Comparing antibody Fv variants against a DUF3224 protein

The target is a DUF3224 domain-containing protein from Alteromonadales: MTATGTFEVDLSPQKDEAAPVGRMLIDKTYQGDLVGKGIGQMISKRTDNGVAVYFAIEEFEGTLQGKSGTFTLLHNGKMSAEVQSLDITILEGSASGELTGLTGAMRIIQQDGKHSYELDFEL

The starting antibody Fv, numbered sequentially along each chain, is: VH: EVQLVESGGGLVQPGGSLKLSCAASGFTFSDYAMNWVRQAPGKGLEWVARINSKASNYDTYYADSVKDRFTISRDDSKNTAYLQMNNLKTEDTAVYYCARDLYGDDDKFDYWGQGTLVTVSS VL: QTVVTQEPSLTVSPGGTVTLTCGSSTGLPLPWMLFNWVQQKPGQAPRGLIGSTAFRISGTPARFSGSLLGGKAALTLSGVQPEDEAEYYCLLQYAVTRVFGGGTKLTVL

In silico complex, binder last:
């Protein structure tokens, strides 16, 4: 099954001068087939020659196609000048409520300053 | 006190060449990446080229509009960055600024020179 | 071809609050992008205000703050002063690419 929609995102950088990596708080508001909030944390690293990675854990609370619950999204992103990958998956066993047993993967599309998602899922 | 002073601007005909210099003082020059940014008369800023610090192997990067015509370089013993400009075109007419930034999460463009004017006209 | 879009002009009263925005045309996820803010007063060289999206550069007044709002970079001035009248450029960085926006002329009335 496929769920689609948009989200608004705020990223709040955190000061971690003792740690060798960057950190941000994630605050998303989902619209469309997902309706609700995503709250998470991200860590990242960049190099001067343009390589970057990020990892995040995001907690969703709201509805998926009218079914209420929570679930956890795991982000694993890598970028260089030539190669880009972003894997976003539902943590198996994390779903609650009417979403119990939910599995799937999400793609994010950014175009013209808008953020869209496509969630391929099984329930 | 951090200072950047550009020089070498002037009037040149299309197809000509110029070499700009950016003399730096007041900081450890070899720790910083150096950039050239230009501003055509009455227009906005345009990034031109970057040369990384010693720690990042002096790698160089260019805007597409100047690739293969311009060469950025540096001499850390003289605290100076350079921009060799070849095959100049009228659209290269601008004030050329040098600006520093720091590797990693400090890509700030914090200090800029006062600029040097390059005029390319027939 | 990456395009960075800023409001061409904005007006604010002294003591007021204004937010300048900076949008990117890239299809890249937002975490890959860093934004810097540069101020240029008439007849002067540019100076850096905000690095790495949110961090004030030394000497930047506390009334300036950077953030990410609604998928765009934002520069917020709270308690605007007459000397803040300037052009403000957003610089997008991702990988080795650096692209300036067209600039926002801020008028303080």
């Amino acid at each position: 099954m496929t769920a689609t929609g948009t989200f608004e995102v705020d990223l709040s950088p955190q000061k971690d001068e003792a740690a060798p990596v960057g950190r941000m708080l994630i605050d998303k508001t989902y619209q469309g087939d997902l309706v609700g909030k995503g709250i998470g944390q991200m860590i990242s690293k960049r190099t001067d020659n343009g390589v970057a990675v990020y990892f995040a854990i995001e907690e969703f609370e709201g509805t998926l196609q009218g079914k209420s619950g929570t679930f956890t999204l795991l982000h694993n992103g890598k970028m260089s000048a030539e190669v880009q990958s972003l894997d976003i998956t539902i943590l198996e066993g994390s779903a609650s409520g009417e979403l119990t047993g939910l599995t799937g993967a999400m793609r994010i599309i950014q175009q013209d300053g808008k953020h869209s998602y496509e969630l391929d899922f099984e329930l | 006190e951090v200072q950047l002073v550009e020089s070498g601007g002037g009037l040149v005909q299309p197809g000509g060449s110029l070499k700009l210099s950016c003399a730096a003082s007041g900081f450890t020059f070899s720790d910083y990446a150096m950039n050239w940014v230009r501003q055509a008369p009455g227009k906005g800023l345009e990034w031109v080229a970057r040369i990384n610090s010693k720690a990042s192997n002096y790698d160089t990067y260019y805007a597409d509009s100047v690739k293969d015509r311009f060469t950025i370089s540096r001499d850390d013993s003289k605290n100076t960055a350079y921009l060799q400009m070849n095959n100049l075109k009228t659209e290269d007419t601008a004030v050329y600024y040098c600006a520093r930034d720091l590797y990693g999460d400090d890509d700030k463009f914090d200090y800029w020179g006062q600029g040097t004017l390059v005029t390319v006209s027939s | 071809q990456t395009v960075v879009t800023q409001e061409p002009s904005l007006t604010v009263s002294p003591g007021g609050t204004v937010t300048l925005t900076c949008g990117s045309s890239t299809g890249l996820p937002l975490p890959w992008m860093l934004f810097n803010w540069v101020q240029q007063k008439p007849g002067q060289a540019p100076r850096g205000l905000i690095g790495s999206t949110a961090f004030r550069i030394s000497g930047t007044p506390a009334r300036f703050s950077g953030s990410l709002l609604g998928g765009k970079a934002a520069l917020t001035l709270s308690g605007v002063q007459p000397e803040d009248e300037a052009e403000y450029y957003c610089l997008l960085q991702y990988a080795v690419t650096r692209v300036f926006g067209g600039g926002t002329k801020l008028t303080v009335l």

Nothing here is measured in a lab: the structures are predicted, and each effect is judged from a computed score for the interface.

The first mutant carries L:W32→D in CDR-L1 (L: and H: mark the binder's light and heavy chains; target residues have no prefix). Its predicted binding is weaker than that of the parent, the best design so far. The tryptophan lies against the target's strands at A52, Y54, G77, K78 and M79, and its backbone hydrogen-bonds to R46. With aspartate, no reliable binding arrangement emerges. A small, charged side chain probably suits this largely nonpolar patch poorly.

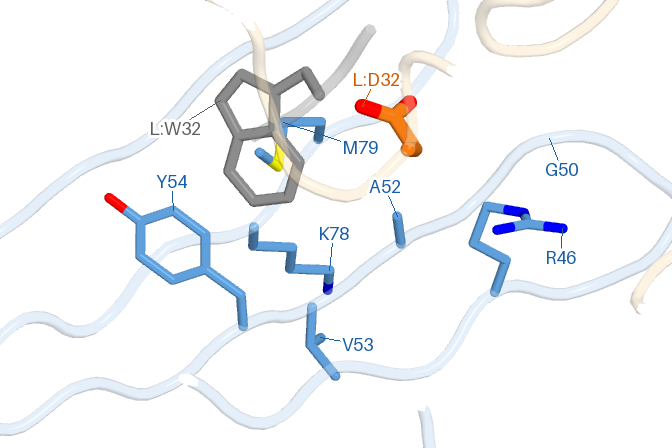
L:W32→D is shown with target R46, A52, Y54, K78 and M79, the old side chain in gray, the new one in orange and the target's residues in blue. Dashes in these pictures mark polar contacts in a single prediction; only those that persist from model to model count as bonds in the text.

H:N52→Y, in CDR-H2, is expected to reduce affinity. The asparagine only grazes target D48, and the tyrosine mutant cannot be placed with confidence. There may be too little room for a large ring beside this target loop.

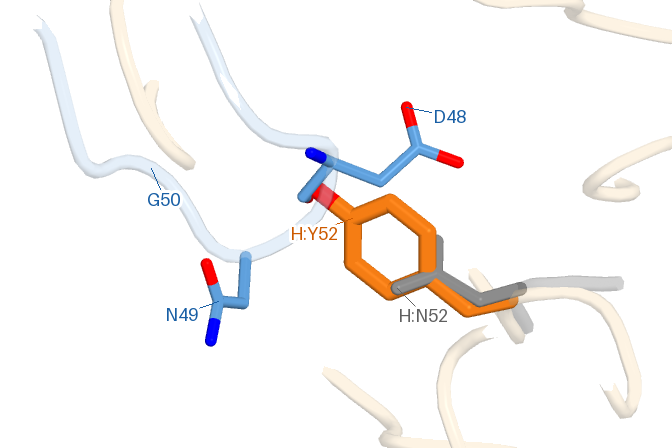
H:N52→Y is laid onto the parent's pose beside target D48, N49 and G50.

The next mutant combines H:S56→R in CDR-H2 with L:T26→Q and L:M33→Y in CDR-L1, and is inferior by the score. In the parent, H:S56 hydrogen-bonds to D48, L:M33 brushes R46 and Q110, and L:T26 makes no lasting contact. The mutant's placement is uncertain. Losing the serine's bond is a plausible cause, but any of the edits could be responsible.

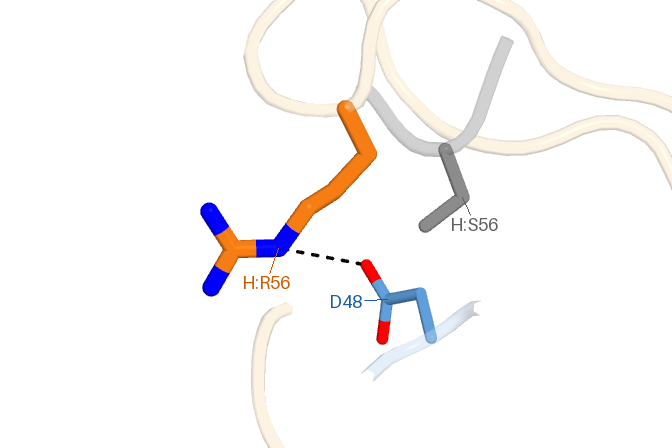
H:S56→R is shown with target D48.

With H:G104→Y in CDR-H3, predicted binding is essentially unchanged. The glycine hardly reaches D48, whereas the tyrosine rests against K45, and framework residue L:L68 picks up M24. Added contact does not always bring a predicted benefit, and the parent keeps its glycine.

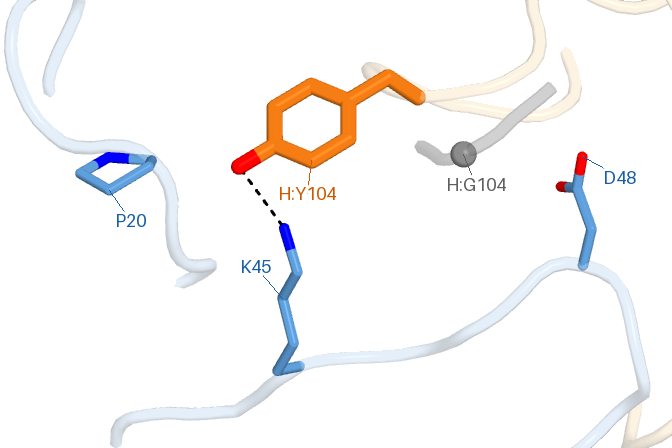
H:G104→Y is shown with target P20, K45 and D48.

H:A33→N, in CDR-H1, is expected to enhance affinity greatly. Alanine has no consistent contact with the target, while asparagine hydrogen-bonds to D48. An amide is a good donor to a carboxylate, which probably explains much of the gain. Elsewhere, L:A95 meets M79 and the L:W32 backbone loses its bond to R46. This mutant becomes the parent.

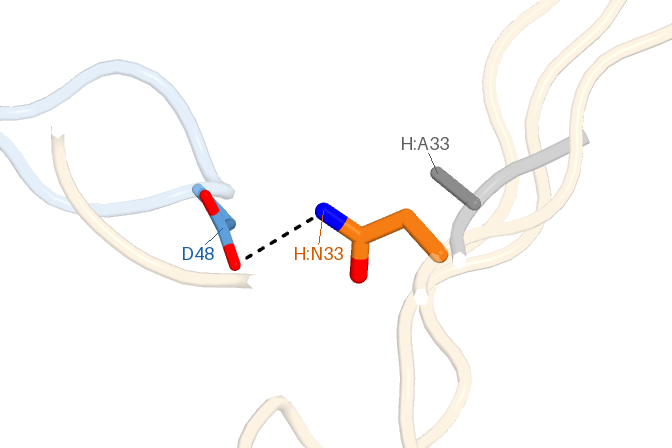
H:A33→N is shown with target D48.

The mutant with L:W32→I in CDR-L1 is predicted to bind more weakly. Isoleucine keeps Y54 and M79 but gives up the tryptophan's contacts with A52, V53, G77 and K78. Its backbone bonds to R46, H:D105 forms a salt bridge with R46, and L:L28 meets Q84, yet these do not compensate. Being hydrophobic seems insufficient here, where the patch apparently favors a broad aromatic face.

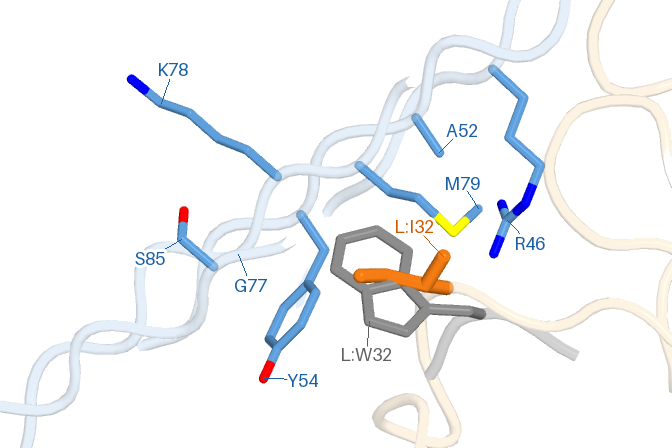
L:W32→I is shown with target R46, A52, Y54, G77, K78 and M79.

Together, H:D105→R in CDR-H3, L:P29→Q in CDR-L1 and L:F55→V in CDR-L2 weaken predicted binding. The aspartate hydrogen-bonds to the backbone of R46, which the arginine only skims. The phenylalanine covers P13, Q14 and K15, while valine has no stable contact. Glutamine, like the proline before it, touches the target lightly. Hydrogen bonds from H:S56 to D48, L:L30 to Q110 and L:P31 to R46 also disappear, so the losses are widespread and cannot be assigned to one edit.

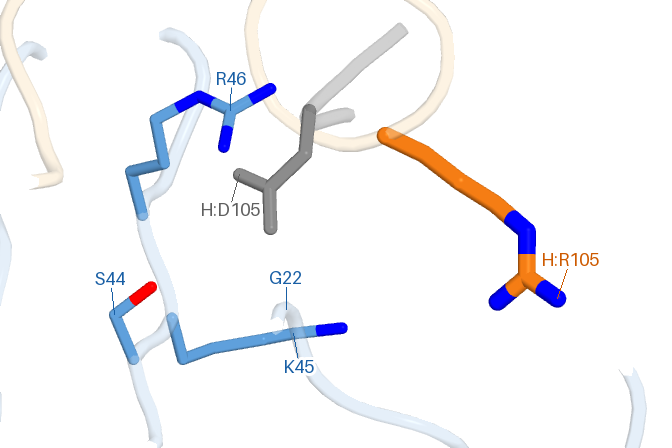
H:D105→R is shown with target G22, S44, K45 and R46.

Pairing H:N52→R in CDR-H2 with L:F55→Y in CDR-L2 gives a mutant that is far inferior by the score. In this parent, H:N52 hydrogen-bonds to the backbone of D48 and L:F55 lies across P13 to K15. The mutant has no dependable pose. Crowding at H:52 would fit both this result and the earlier tyrosine there, although the added hydroxyl at L:55 may also matter.

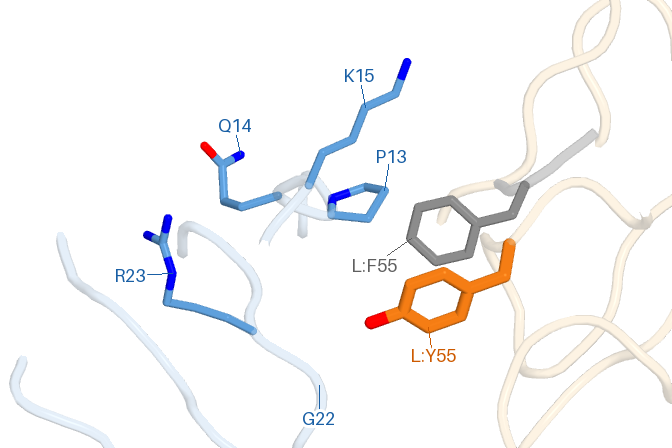
L:F55→Y is shown with target P13, Q14, K15, G22 and R23.

With L:L28→V and L:W32→F, both in CDR-L1, predicted binding is stronger. Valine preserves the backbone hydrogen bond to Q110, and phenylalanine covers the same target residues as tryptophan, supporting the idea that this patch favors a ring. L:P31 gains contact with L11 and framework L:G71 bonds backbone to backbone with V9, while L:Y94 loses its bond to Q84. The smaller side chains may let the light chain settle closer, though their contributions cannot be separated. Both edits are carried forward.

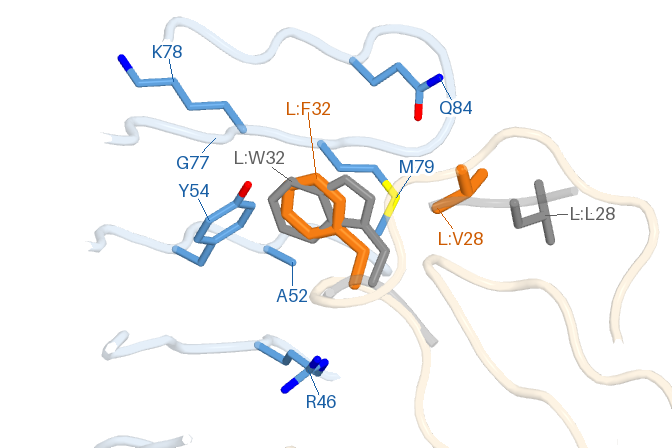
L:W32→F and L:L28→V are shown with target R46, A52, Y54, G77, K78, M79 and Q84.

H:N33→H in CDR-H1 and H:Y103→S in CDR-H3 leave expected affinity about the same. Histidine takes over the hydrogen bond to D48 and also rests against it, whereas serine gives up most of the tyrosine's contact with that residue. H:S56 closes in on D48 and the L:F32 backbone bonds to R46, but L:A95 leaves G50. Gains and losses may cancel, and the parent stays.

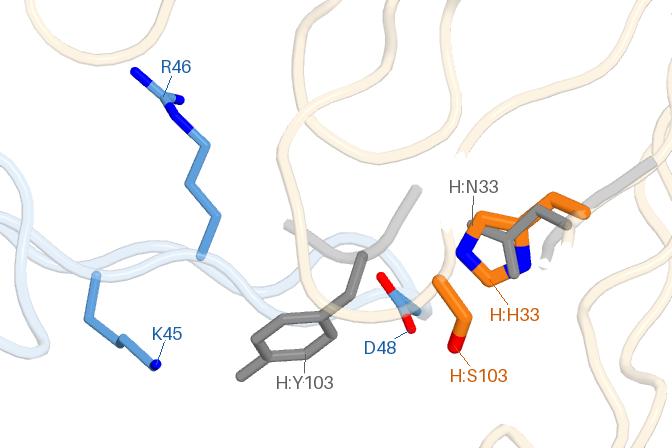
H:Y103→S and H:N33→H are shown with target K45, R46 and D48.

A mutant carrying H:N33→D in CDR-H1, L:P29→L in CDR-L1 and L:A95→G in CDR-L3 is predicted to bind more tightly. Where proline made only glancing contact, leucine fits against Q84 and L86. Unlike proline, it has a backbone NH to donate, and its backbone now hydrogen-bonds to Q84, as does that of L:G27. H:Y103 gains a bond to the R46 backbone, and H:S56 presses against D48.

The other edits look unhelpful: aspartate replaces a hydrogen bond to D48 with a nearby like charge, and glycine loses most of alanine's contact with G50 and M79. The leucine may outweigh these costs, but no mutant tests it alone. All three edits pass into the parent.

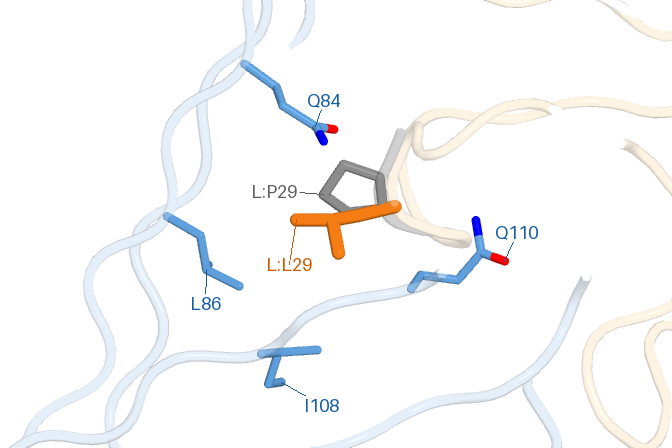
L:P29→L is shown with target Q84, L86, I108 and Q110.

L:M33→S, in CDR-L1, is expected to reduce affinity. Methionine merely brushes R46 and Q110, and serine still brushes R46, but the surrounding contacts shift. Backbone bonds from L:T26 to Q110 and L:L29 to Q84 vanish, and L:V28 leaves M79. New backbone bonds from L:S24 to D112 and L:S25 to Q110 do not make up the difference. The methionine probably helps to shape its own loop.

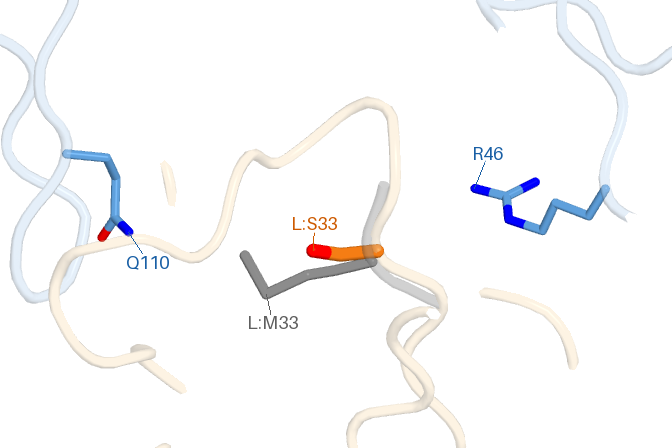
L:M33→S is shown with target R46 and Q110.

For H:D59→S in CDR-H2 with L:G27→L in CDR-L1, predicted binding is weaker. Serine turns a faint contact with N49 into a hydrogen bond, and H:N52 and H:Y61 also bond to N49. Leucine keeps the backbone bond to Q84 and adds contact with Q111, while L:F32 loses touch with Q84. These changes are mostly gains and do not explain the result.

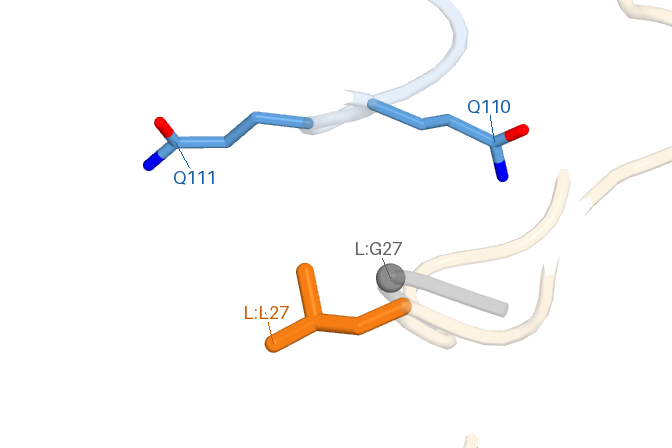
L:G27→L is shown with target Q110 and Q111.

Combining L:P31→V in CDR-L1, L:F55→M in CDR-L2 and L:G95→I in CDR-L3 is expected to reduce affinity sharply. Valine retains the proline's contacts with L11, M42, Y54 and R46, and isoleucine adds packing against G50, M79 and A81. Methionine, however, only grazes K15, where phenylalanine covered P13 to K15. Also lost are the H:D106 salt bridge with K15, the L:T53 contact with P13 and the L:T26 bond to Q110. Release of the P13 to K15 stretch is a likely cause, though the edits are not tested separately.

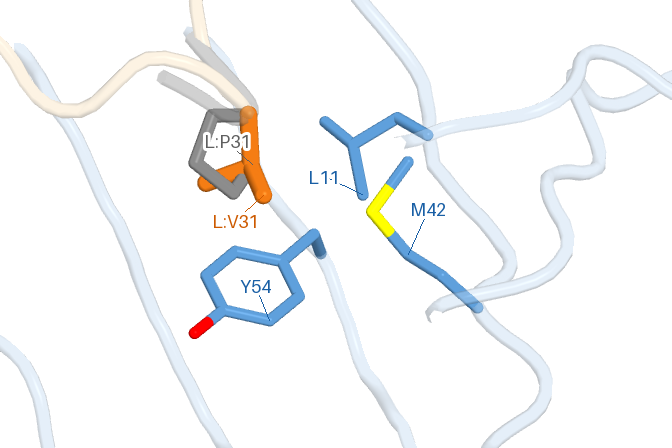
L:P31→V is shown with target L11, M42 and Y54.

The best design of the series carries H:A33→D, L:L28→V, L:P29→L, L:W32→F and L:A95→G. It is far superior to the start by the score, and its interface is predicted with confidence.

Its sequence is: VH: EVQLVESGGGLVQPGGSLKLSCAASGFTFSDYDMNWVRQAPGKGLEWVARINSKASNYDTYYADSVKDRFTISRDDSKNTAYLQMNNLKTEDTAVYYCARDLYGDDDKFDYWGQGTLVTVSS VL: QTVVTQEPSLTVSPGGTVTLTCGSSTGVLLPFMLFNWVQQKPGQAPRGLIGSTAFRISGTPARFSGSLLGGKAALTLSGVQPEDEAEYYCLLQYGVTRVFGGGTKLTVL

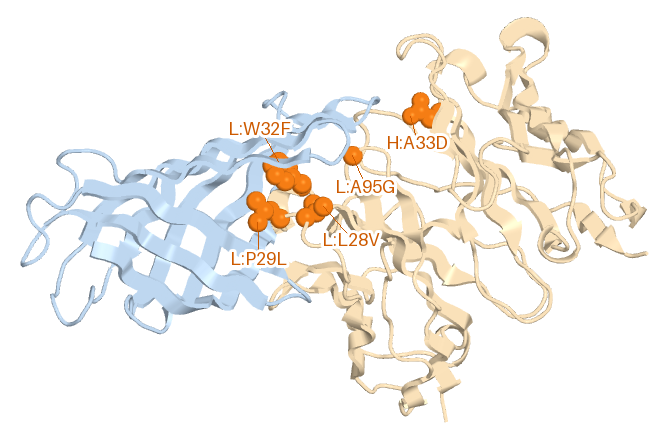
The whole final complex is shown with the target in pale blue, the binder in pale orange and the side chains that differ from the start as orange spheres.

Against this target, the predictions favor an interface led by CDR-L1. They prefer an aromatic ring at L:32, over A52, Y54 and G77 to M79, to either aspartate or isoleucine. In the best design, nonpolar residues from L:28 to L:31 cover L11, M42, Y54, M79 and L86, while the loop's backbone bonds to R46, Q84 and Q110. Methionine at L:33 appears to support that arrangement. Phenylalanine at L:55 looks worth keeping over P13 to K15, since every mutant replacing it ranks lower, although each also carries other edits.

On the heavy chain, the predictions favor compact polar residues around D48, with asparagine at H:52 and serine at H:56, and mutants with bulky replacements there fare poorly. At H:33, asparagine is strongly preferred to alanine. Histidine and aspartate are tolerated alongside other edits, which does not show that a negative charge beside D48 helps. Above all, the predictions argue against trading aromatic coverage or the fit of CDR-L1 for extra contacts elsewhere.